Interviewer: The target is a prophage protein from Enterobacterales: MRKEKCLEDAMNQVLQAQAVLSVWLKTTTTDDGDVPDMIDAVMTILNGAADVIAEHIPTGAGAENE

The starting antibody Fv has heavy (HC) and light (LC) chains, each numbered sequentially: VH: QVQLVQSGAEVKKPGSSVKVSCKASGGSILFARISWVRQAPGQGLEWMGWIFNVVGNANYAQKFQGRVIITADESSNTAYMELNSLKSEDTAVYYCAKIYTYSPSLLSDERQGYLYIWGQGTMVTVSS VL: DIVLTQTPLSLPVSLGDQASISCRSSQSLLGSNGYTSLHWYLQKPGQSPKLLIYKVSNRFSGVPDRFSGSGSGTDFTLKISRVEAEDLGVYFCSQMNYSGPFTFGAGTKLELK

Co-folded model of the target and the binder:
């Protein structure tokens, strides 16, 4: 039942969330209270997470086994 | 609107430490990047470091590494800068300032911002 | 560390004069994100510095339109079209890329002749 692409899905979900946060931050100004800071915080927390997930996905060899 | 109010002036002896407070109102210190900048009498501005409290991340200028500790306390909504092993050359006005980070893109690993809200400054005098 | 060199260090003016202050960076301030991390601050006598211009040419909230910033790469200019008494003080350029320490120019004192 479990698919091997769960790690790829998780990696892509992190990247998608980061892309949304990036666009959202561009729409903010210094008049938006804590909102730009909270976006910055989430982007900082997520930094590098997709890369770590990617390191655990088989490359080349995994494609053949799938 | 966010405001930053700093602790009062201090007179210290060489070799001692000082801890300057920076209380935020109108916004949360937890989510803010708070920078510390000093200005010796008649001199320019010198960046000391910043804290991003929600992620527990502090960054120090190399000149102050090992002597400065920047912290924040969520419950009091206050940031602190502690400078140890004081010398006469540490006599300065110490400012806290809030950073606005505007460089958001994942496709760029370059982060950038500016200091848009400043505390009123805290004079620290180091004399024997 | 990125060095910012301001000229002049002292700028005597009469009220109503145009004023021009230069800031030169030891390396390009154009980031890979397309933004240039050069900012201008004004410190009036006895006051904290205040943000005046961000990202080269953007006036911060409440800053009069007699202030304008320009430049690119390593060369930047702040202009005041008609100096008023409230404009007197020390002007600092600054760069704030998080990959290294924040740095400031030495300042330009705008003062009456």
């Amino acid at each position: 039942m479990r698919k091997e692409k769960c790690l790829e899905d998780a990696m892509n979900q992190v990247l998608q969330a980061q892309a949304v946060l990036s666009v959202w931050l561009k729409t903010t100004t210094t008049d938006d209270g804590d909102v730009p800071d909270m976006i910055d915080a989430v982007m900082t927390i997520l930094n590098g997470a997709a890369d770590v997930i990617a390191e655990h996905i088989p490359t080349g060899a995994g494609a053949e086994n799938e | 609107q966010v405001q930053l109010v700093q602790s009062g002036a201090e007179v210290k002896k060489p070799g001692s430490s000082v801890k300057v407070s920076c209380k935020a109102s109108g916004g949360s210190i937890l989510f803010a990047r708070i920078s510390w900048v000093r200005q010796a009498p008649g001199q320019g501005l010198e960046w000391m470091g910043w804290i991003f409290n929600v992620v527990g991340n502090a960054n120090y200028a190399q000149k102050f590494q090992g002597r400065v500790i920047i912290t924040a306390d969520e419950s009091s909504n206050t940031a602190y800068m502690e400078l140890n092993s004081l010398k006469s050359e540490d006599t300065a006005v110490y400012y806290c300032a809030k950073i606005y980070t505007y460089s958001p893109s994942l496709l760029s690993d370059e982060r950038q911002g500016y200091l848009y809200i400043w505390g009123q400054g805290t004079m620290v005098t180091v004399s024997s | 560390d990125i060095v910012l060199t301001q000229t002049p260090l002292s700028l005597p003016v009469s009220l109503g004069d145009q004023a021009s202050i230069s800031c030169r960076s030891s390396q390009s301030l154009l980031g890979s994100n397309g933004y240039t991390s050069l900012h201008w601050y004004l410190q009036k006598p006895g006051q904290s510095p205040k943000l005046l211009i961000y990202k080269v040419s953007n006036r911060f909230s409440g800053v009069p339109d007699r202030f304008s910033g320009s430049g690119s790469g390593t060369d930047f200019t702040l202009k005041i079209s008609r100096v008023e008494a409230e404009d007197l003080g020390v002007y600092f350029c600054s760069q704030m890329n998080y990959s290294g320490p924040f740095t400031f120019g030495a300042g330009t004192k705008l003062e009456l002749k």

Designer: None of these binders has been made or assayed, so structures and binding effects alike are predictions.

Interviewer: What do HC R33H, T101K and L106Q do?

Designer: Computed binding drops sharply. HC R33 and T101 both engage target D40, while HC L106 rests against target Q18. Disturbing two partners of that aspartate may be the cost, but the variant has no reliable placement. The start remains the current lead.

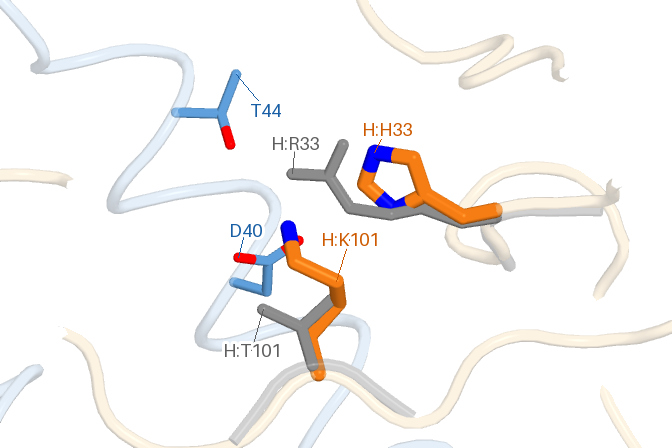
HC T101K and R33H by target D40 and T44, with old side chains gray, new ones orange and target residues blue. Only one of the repeated predictions is pictured each time, with dashes for its possible hydrogen bonds; some don't hold up in repeat predictions, and the text doesn't count them.

Interviewer: And HC F52N, Y100I and T101L?

Designer: That ranks far lower, with no trustworthy structure. HC F52 covers target D40, A41 and T44, and HC Y100 hydrogen-bonds to target T28 while lying against T29, T30 and P36. The changes remove two rings and two hydrogen-bonding hydroxyls, a plausible explanation.

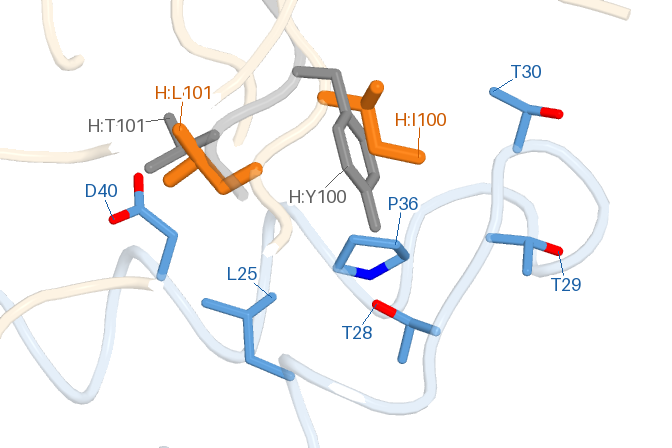
HC Y100I and T101L with target T28, T30, P36 and D40.

Interviewer: Suppose HC Y100I comes with T101V and P104N?

Designer: It is predicted to be very damaging, and the binding mode is uncertain. Valine has threonine's shape but cannot hydrogen-bond to target D40. The tyrosine also goes, as does the proline against target S22 and K26, so blame cannot be assigned.

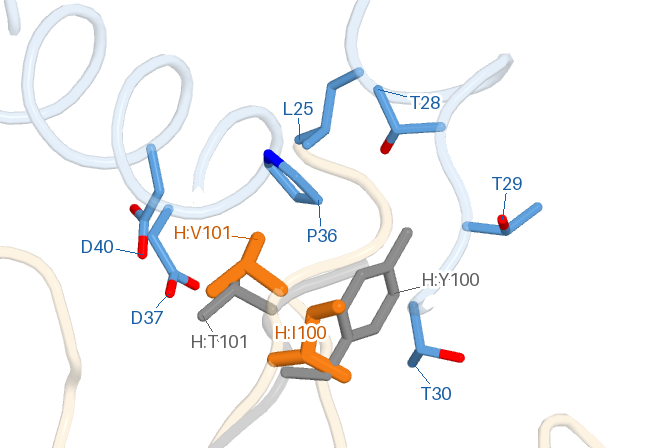
HC Y100I and T101V near target T28, P36 and D40.

Interviewer: How about HC F31K, F52N and P104I?

Designer: They are predicted to be tolerated, without displacing the current lead. HC K31 still lies against target D34 and M38, HC N52 trades ring packing for a hydrogen bond to target T44, and HC I104 shifts its packing to target L25, D40 and M43. Neither phenylalanine seems indispensable here.

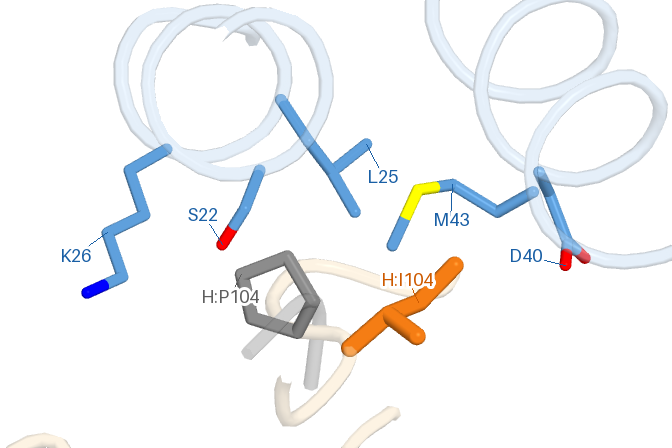
HC P104I among target S22, L25, K26, D40 and M43.

Interviewer: What happens with HC P104A, S105G and L106F, all in CDR-H3?

Designer: Computed binding goes up, and this becomes the current lead. Where leucine meets only target Q18, HC F106 spreads across L15, Q18 and A19 on that helix. HC A104 keeps the backbone hydrogen bond to target S22 and meets M43, while HC G105 only grazes both. Broader packing may outweigh the lost salt bridge from HC R111 to target D40, though no change is isolated.

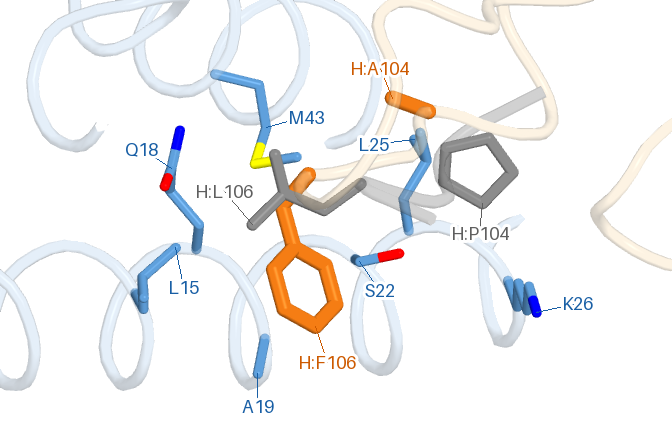
HC L106F and P104A with target L15, Q18, A19, S22 and M43.

Interviewer: From there, HC R33P, I99H and A104P?

Designer: The design ranks much lower. HC P33 loses arginine's salt bridge to target D40 and hydrogen bond to T44, and may distort CDR-H1. HC H99 stays marginal, and HC P104 gains packing but loses the bond to target S22.

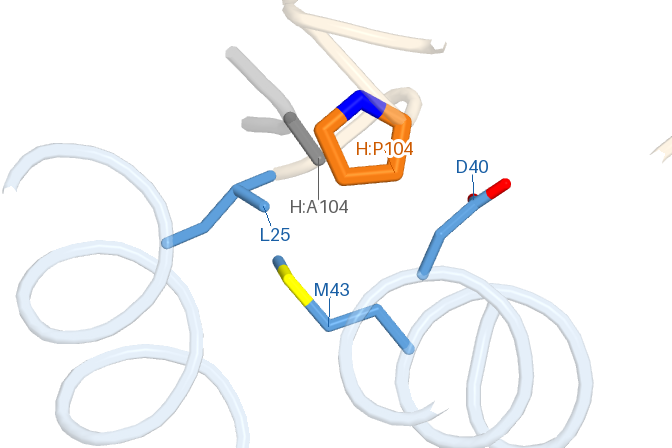
HC A104P beside target L25, D40 and M43.

Interviewer: What about HC G105D and Y116W with LC F60L?

Designer: Computed binding holds about level, so the current lead stays. HC W116 sits against target T30 as tyrosine does, HC D105 remains peripheral, and LC L60 loses a faint contact. HC Y114 leaves target T30, perhaps offset by HC R111 regaining target D40.

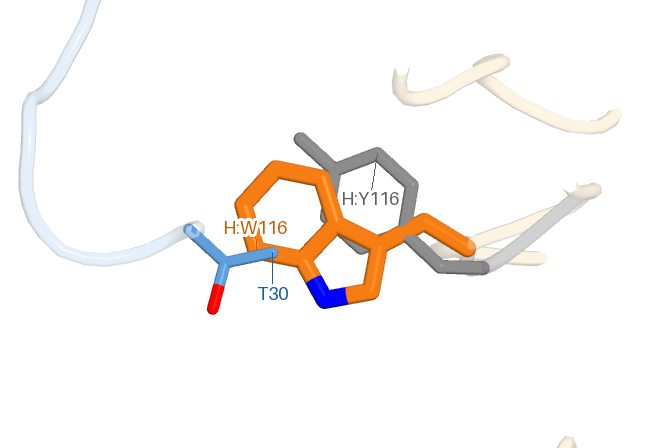
HC Y116W at target T30.

Interviewer: And HC V55Y, G105F and L107I?

Designer: This step ranks lower. HC Y55, in CDR-H2, meets target T44 and I45 just as valine does, HC F105 only brushes the surface, and HC 107 has no stable contact either way. The contacts don't explain the decline.

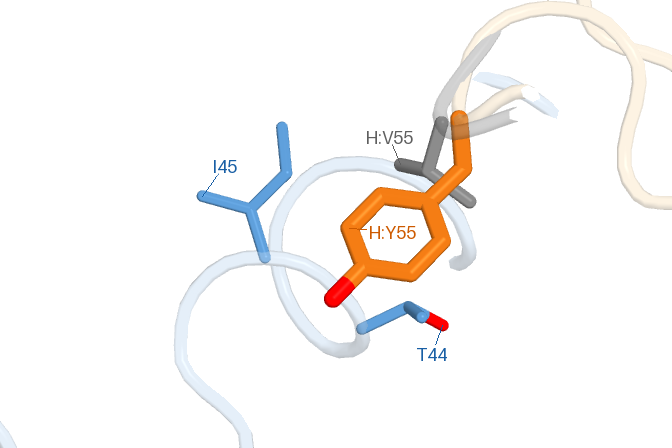
HC V55Y by target T44 and I45.

Interviewer: How do HC F31Y, Y102Q and A104T fare?

Designer: Computed binding falls steeply. HC Y31 keeps target M38 but loses D34, HC Q102 stays marginal, and HC T104 loses alanine's hold on target S22 and M43. HC F106 also leaves target Q18, suggesting that the loop shifts.

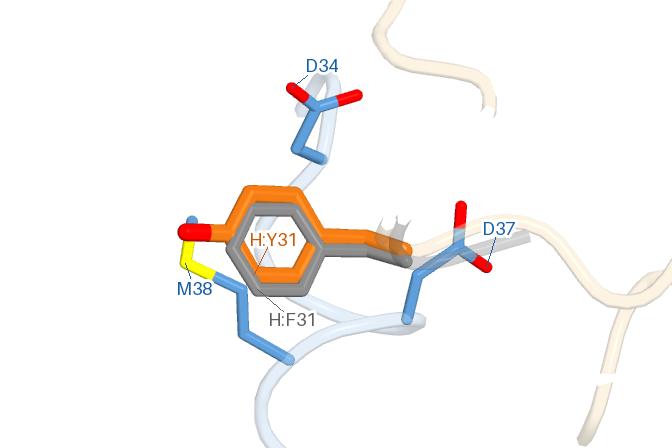
HC F31Y near target D34, D37 and M38.

Interviewer: What of HC A32N, G105L and F106Q?

Designer: They are predicted to be damaging. HC 32 and 105 make little contact before or after. HC Q106 keeps target Q18 and A19, but swaps packing against L15 for a hydrogen bond to its backbone. That partly nonpolar patch may prefer a ring.

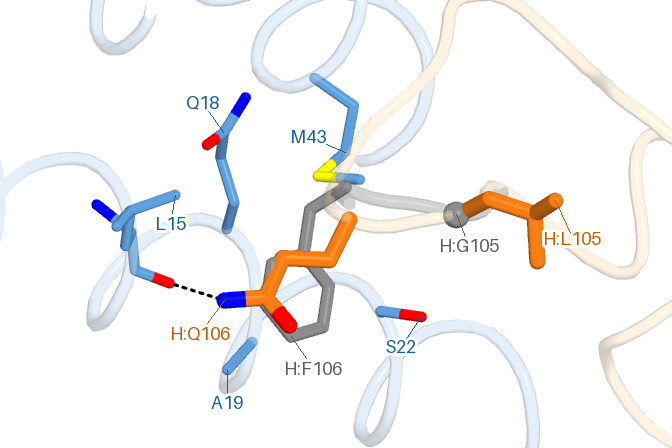
HC F106Q and G105L with target L15, Q18, A19 and M43.

Interviewer: Then HC F52W, Y100V and A104T?

Designer: The variant ranks far lower and has no dependable docking. Valine cannot reproduce the hydrogen bonds from HC Y100 to target T28. Extra bulk at HC 52 and 104, facing target A41 and M43 respectively, could also interfere.

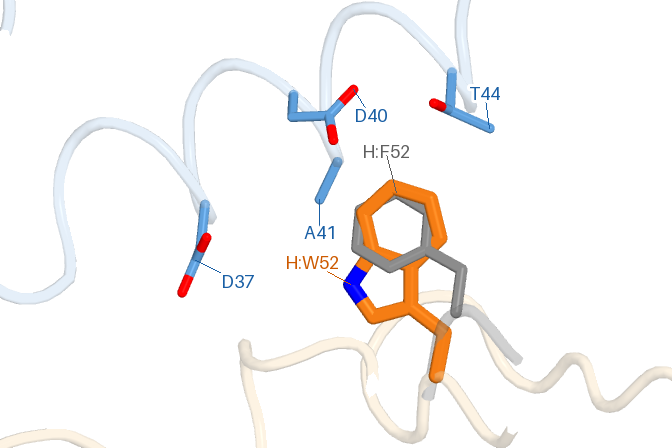
HC F52W beside target D37, D40, A41 and T44.

Interviewer: And HC R33P, A104N and F106L?

Designer: Computed binding goes down heavily. Proline removes the charge paired with target D40, and the other changes alter the residues facing target M43 and the L15 to A19 patch. The model is too uncertain to describe new contacts.

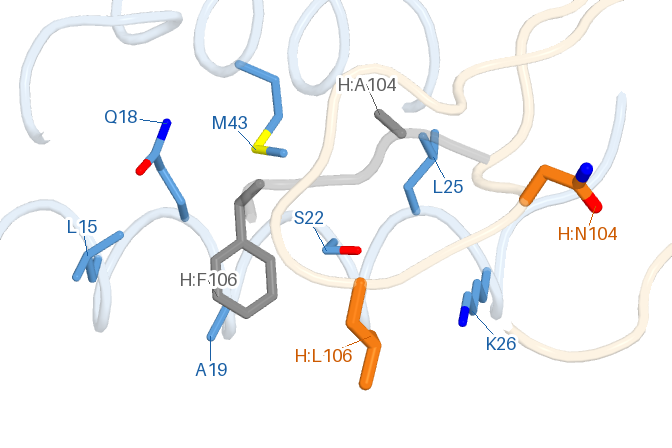
HC F106L and A104N, overlaid on the earlier pose, with target L15, Q18, A19 and M43.

Interviewer: Where do HC K98H, F106T and Y114S land?

Designer: They rank far below the current lead. At HC 98, a salt bridge to target D37 becomes a hydrogen bond. HC T106 exchanges its helix packing for a backbone bond to target S22, and HC S114 lets go of target T30. These losses probably add up.

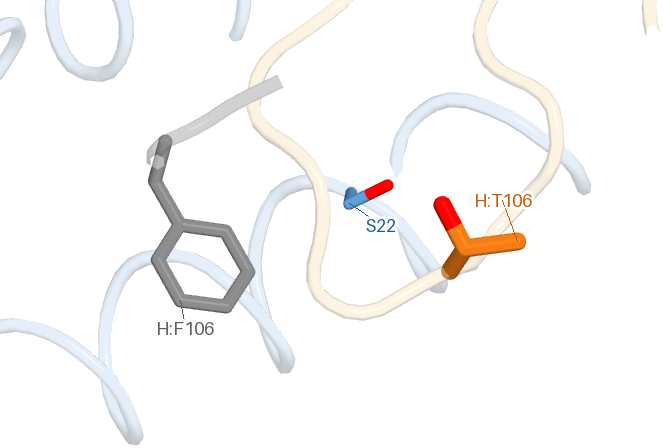
HC F106T at target S22, with the old binder overlaid on the new pose.

Interviewer: What do HC R33Q, N57L and G105R bring?

Designer: Together they are predicted to be advantageous, and this design becomes the current lead. HC Q33 replaces arginine's links to target D40 and T44 with hydrogen bonds to D37 and D40, so a neutral donor apparently suits this acidic pair. HC L57 now skims target T44, and HC R105 skims target M43 and N47. Elsewhere, HC D109 gains a salt bridge to target K26 and HC F106 reaches target M43, so the benefit may be partly indirect.

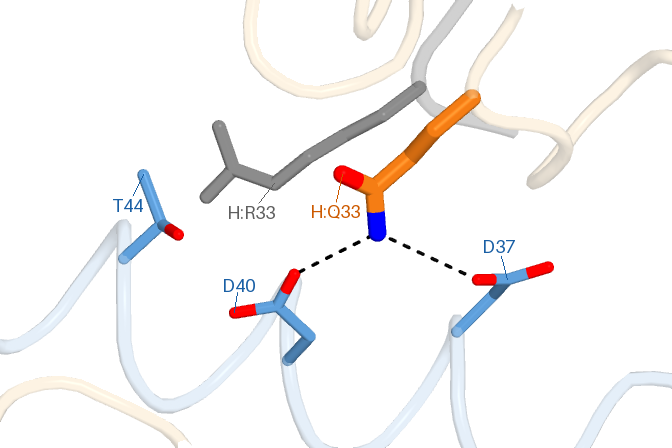
HC R33Q with target D37, D40 and T44.

Interviewer: On that background, HC A104V and D109E with LC Y35F?

Designer: Computed binding goes down. HC V104 still meets target M43, and LC F35 still meets target K26. HC E109, however, loses aspartate's bonds to target S22 and K26, suggesting that length matters as well as charge. HC R105 also approaches target K26, a possible repulsion.

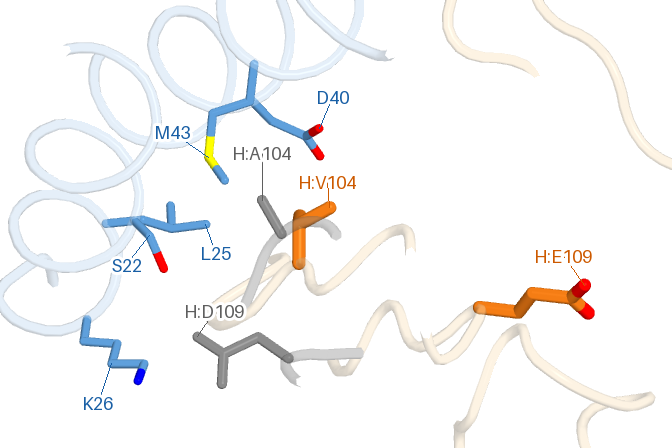
HC A104V and D109E near target S22, K26 and M43.

Interviewer: And HC F31S, F106L and Y116E?

Designer: That step is predicted to be severely damaging, with no credible placement. It removes rings from three patches: target D34 and M38, the surface around target A19, and target T30. Their combined loss may be responsible.

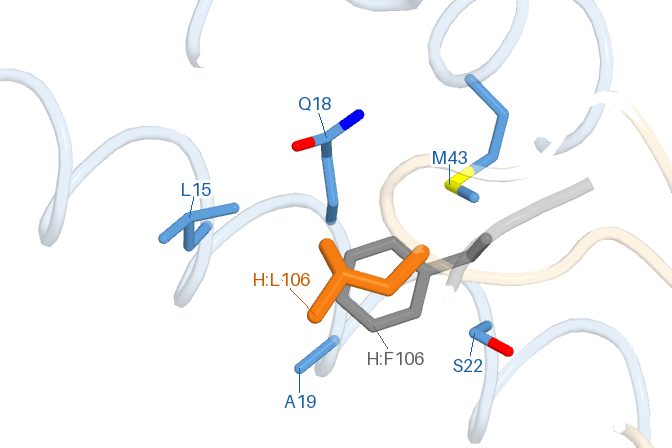
HC F106L among target L15, Q18, A19, S22 and M43.

Interviewer: Which design comes out best?

Designer: The one carrying HC R33Q, N57L, P104A, S105R and L106F, which ranks far above the start with a confidently predicted interface: VH: QVQLVQSGAEVKKPGSSVKVSCKASGGSILFAQISWVRQAPGQGLEWMGWIFNVVGLANYAQKFQGRVIITADESSNTAYMELNSLKSEDTAVYYCAKIYTYSARFLSDERQGYLYIWGQGTMVTVSS VL: DIVLTQTPLSLPVSLGDQASISCRSSQSLLGSNGYTSLHWYLQKPGQSPKLLIYKVSNRFSGVPDRFSGSGSGTDFTLKISRVEAEDLGVYFCSQMNYSGPFTFGAGTKLELK

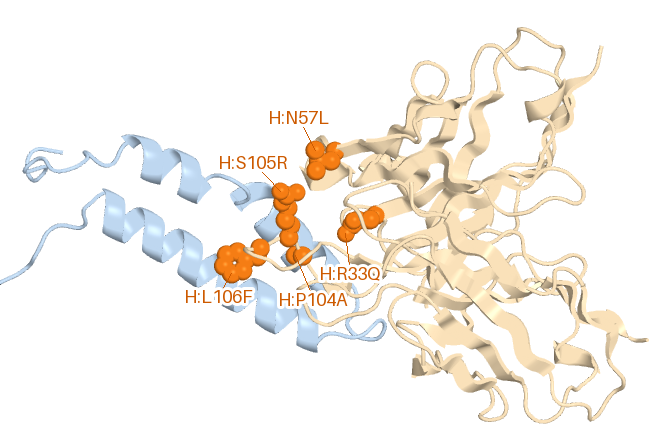
The final complex, with target pale blue, binder pale orange and side chains differing from the start as orange spheres.

Interviewer: So what does this target want from a binder?

Designer: Since changes come in groups, each preference is an inference. The predictions favor polar partners for target D37 and D40: glutamine at HC 33, lysine at HC 98 and threonine at HC 101, supported by HC R111. They favor tyrosine at HC 100 against the target's T28 to T30 loop, with aromatics at HC 114 and 116. Along the helices, they favor small alanine at HC 104, phenylalanine at HC 106, and aspartate at HC 109 facing target K26. They argue against proline at HC 33, aliphatic replacements for HC Y100, and giving up the ring at HC 106.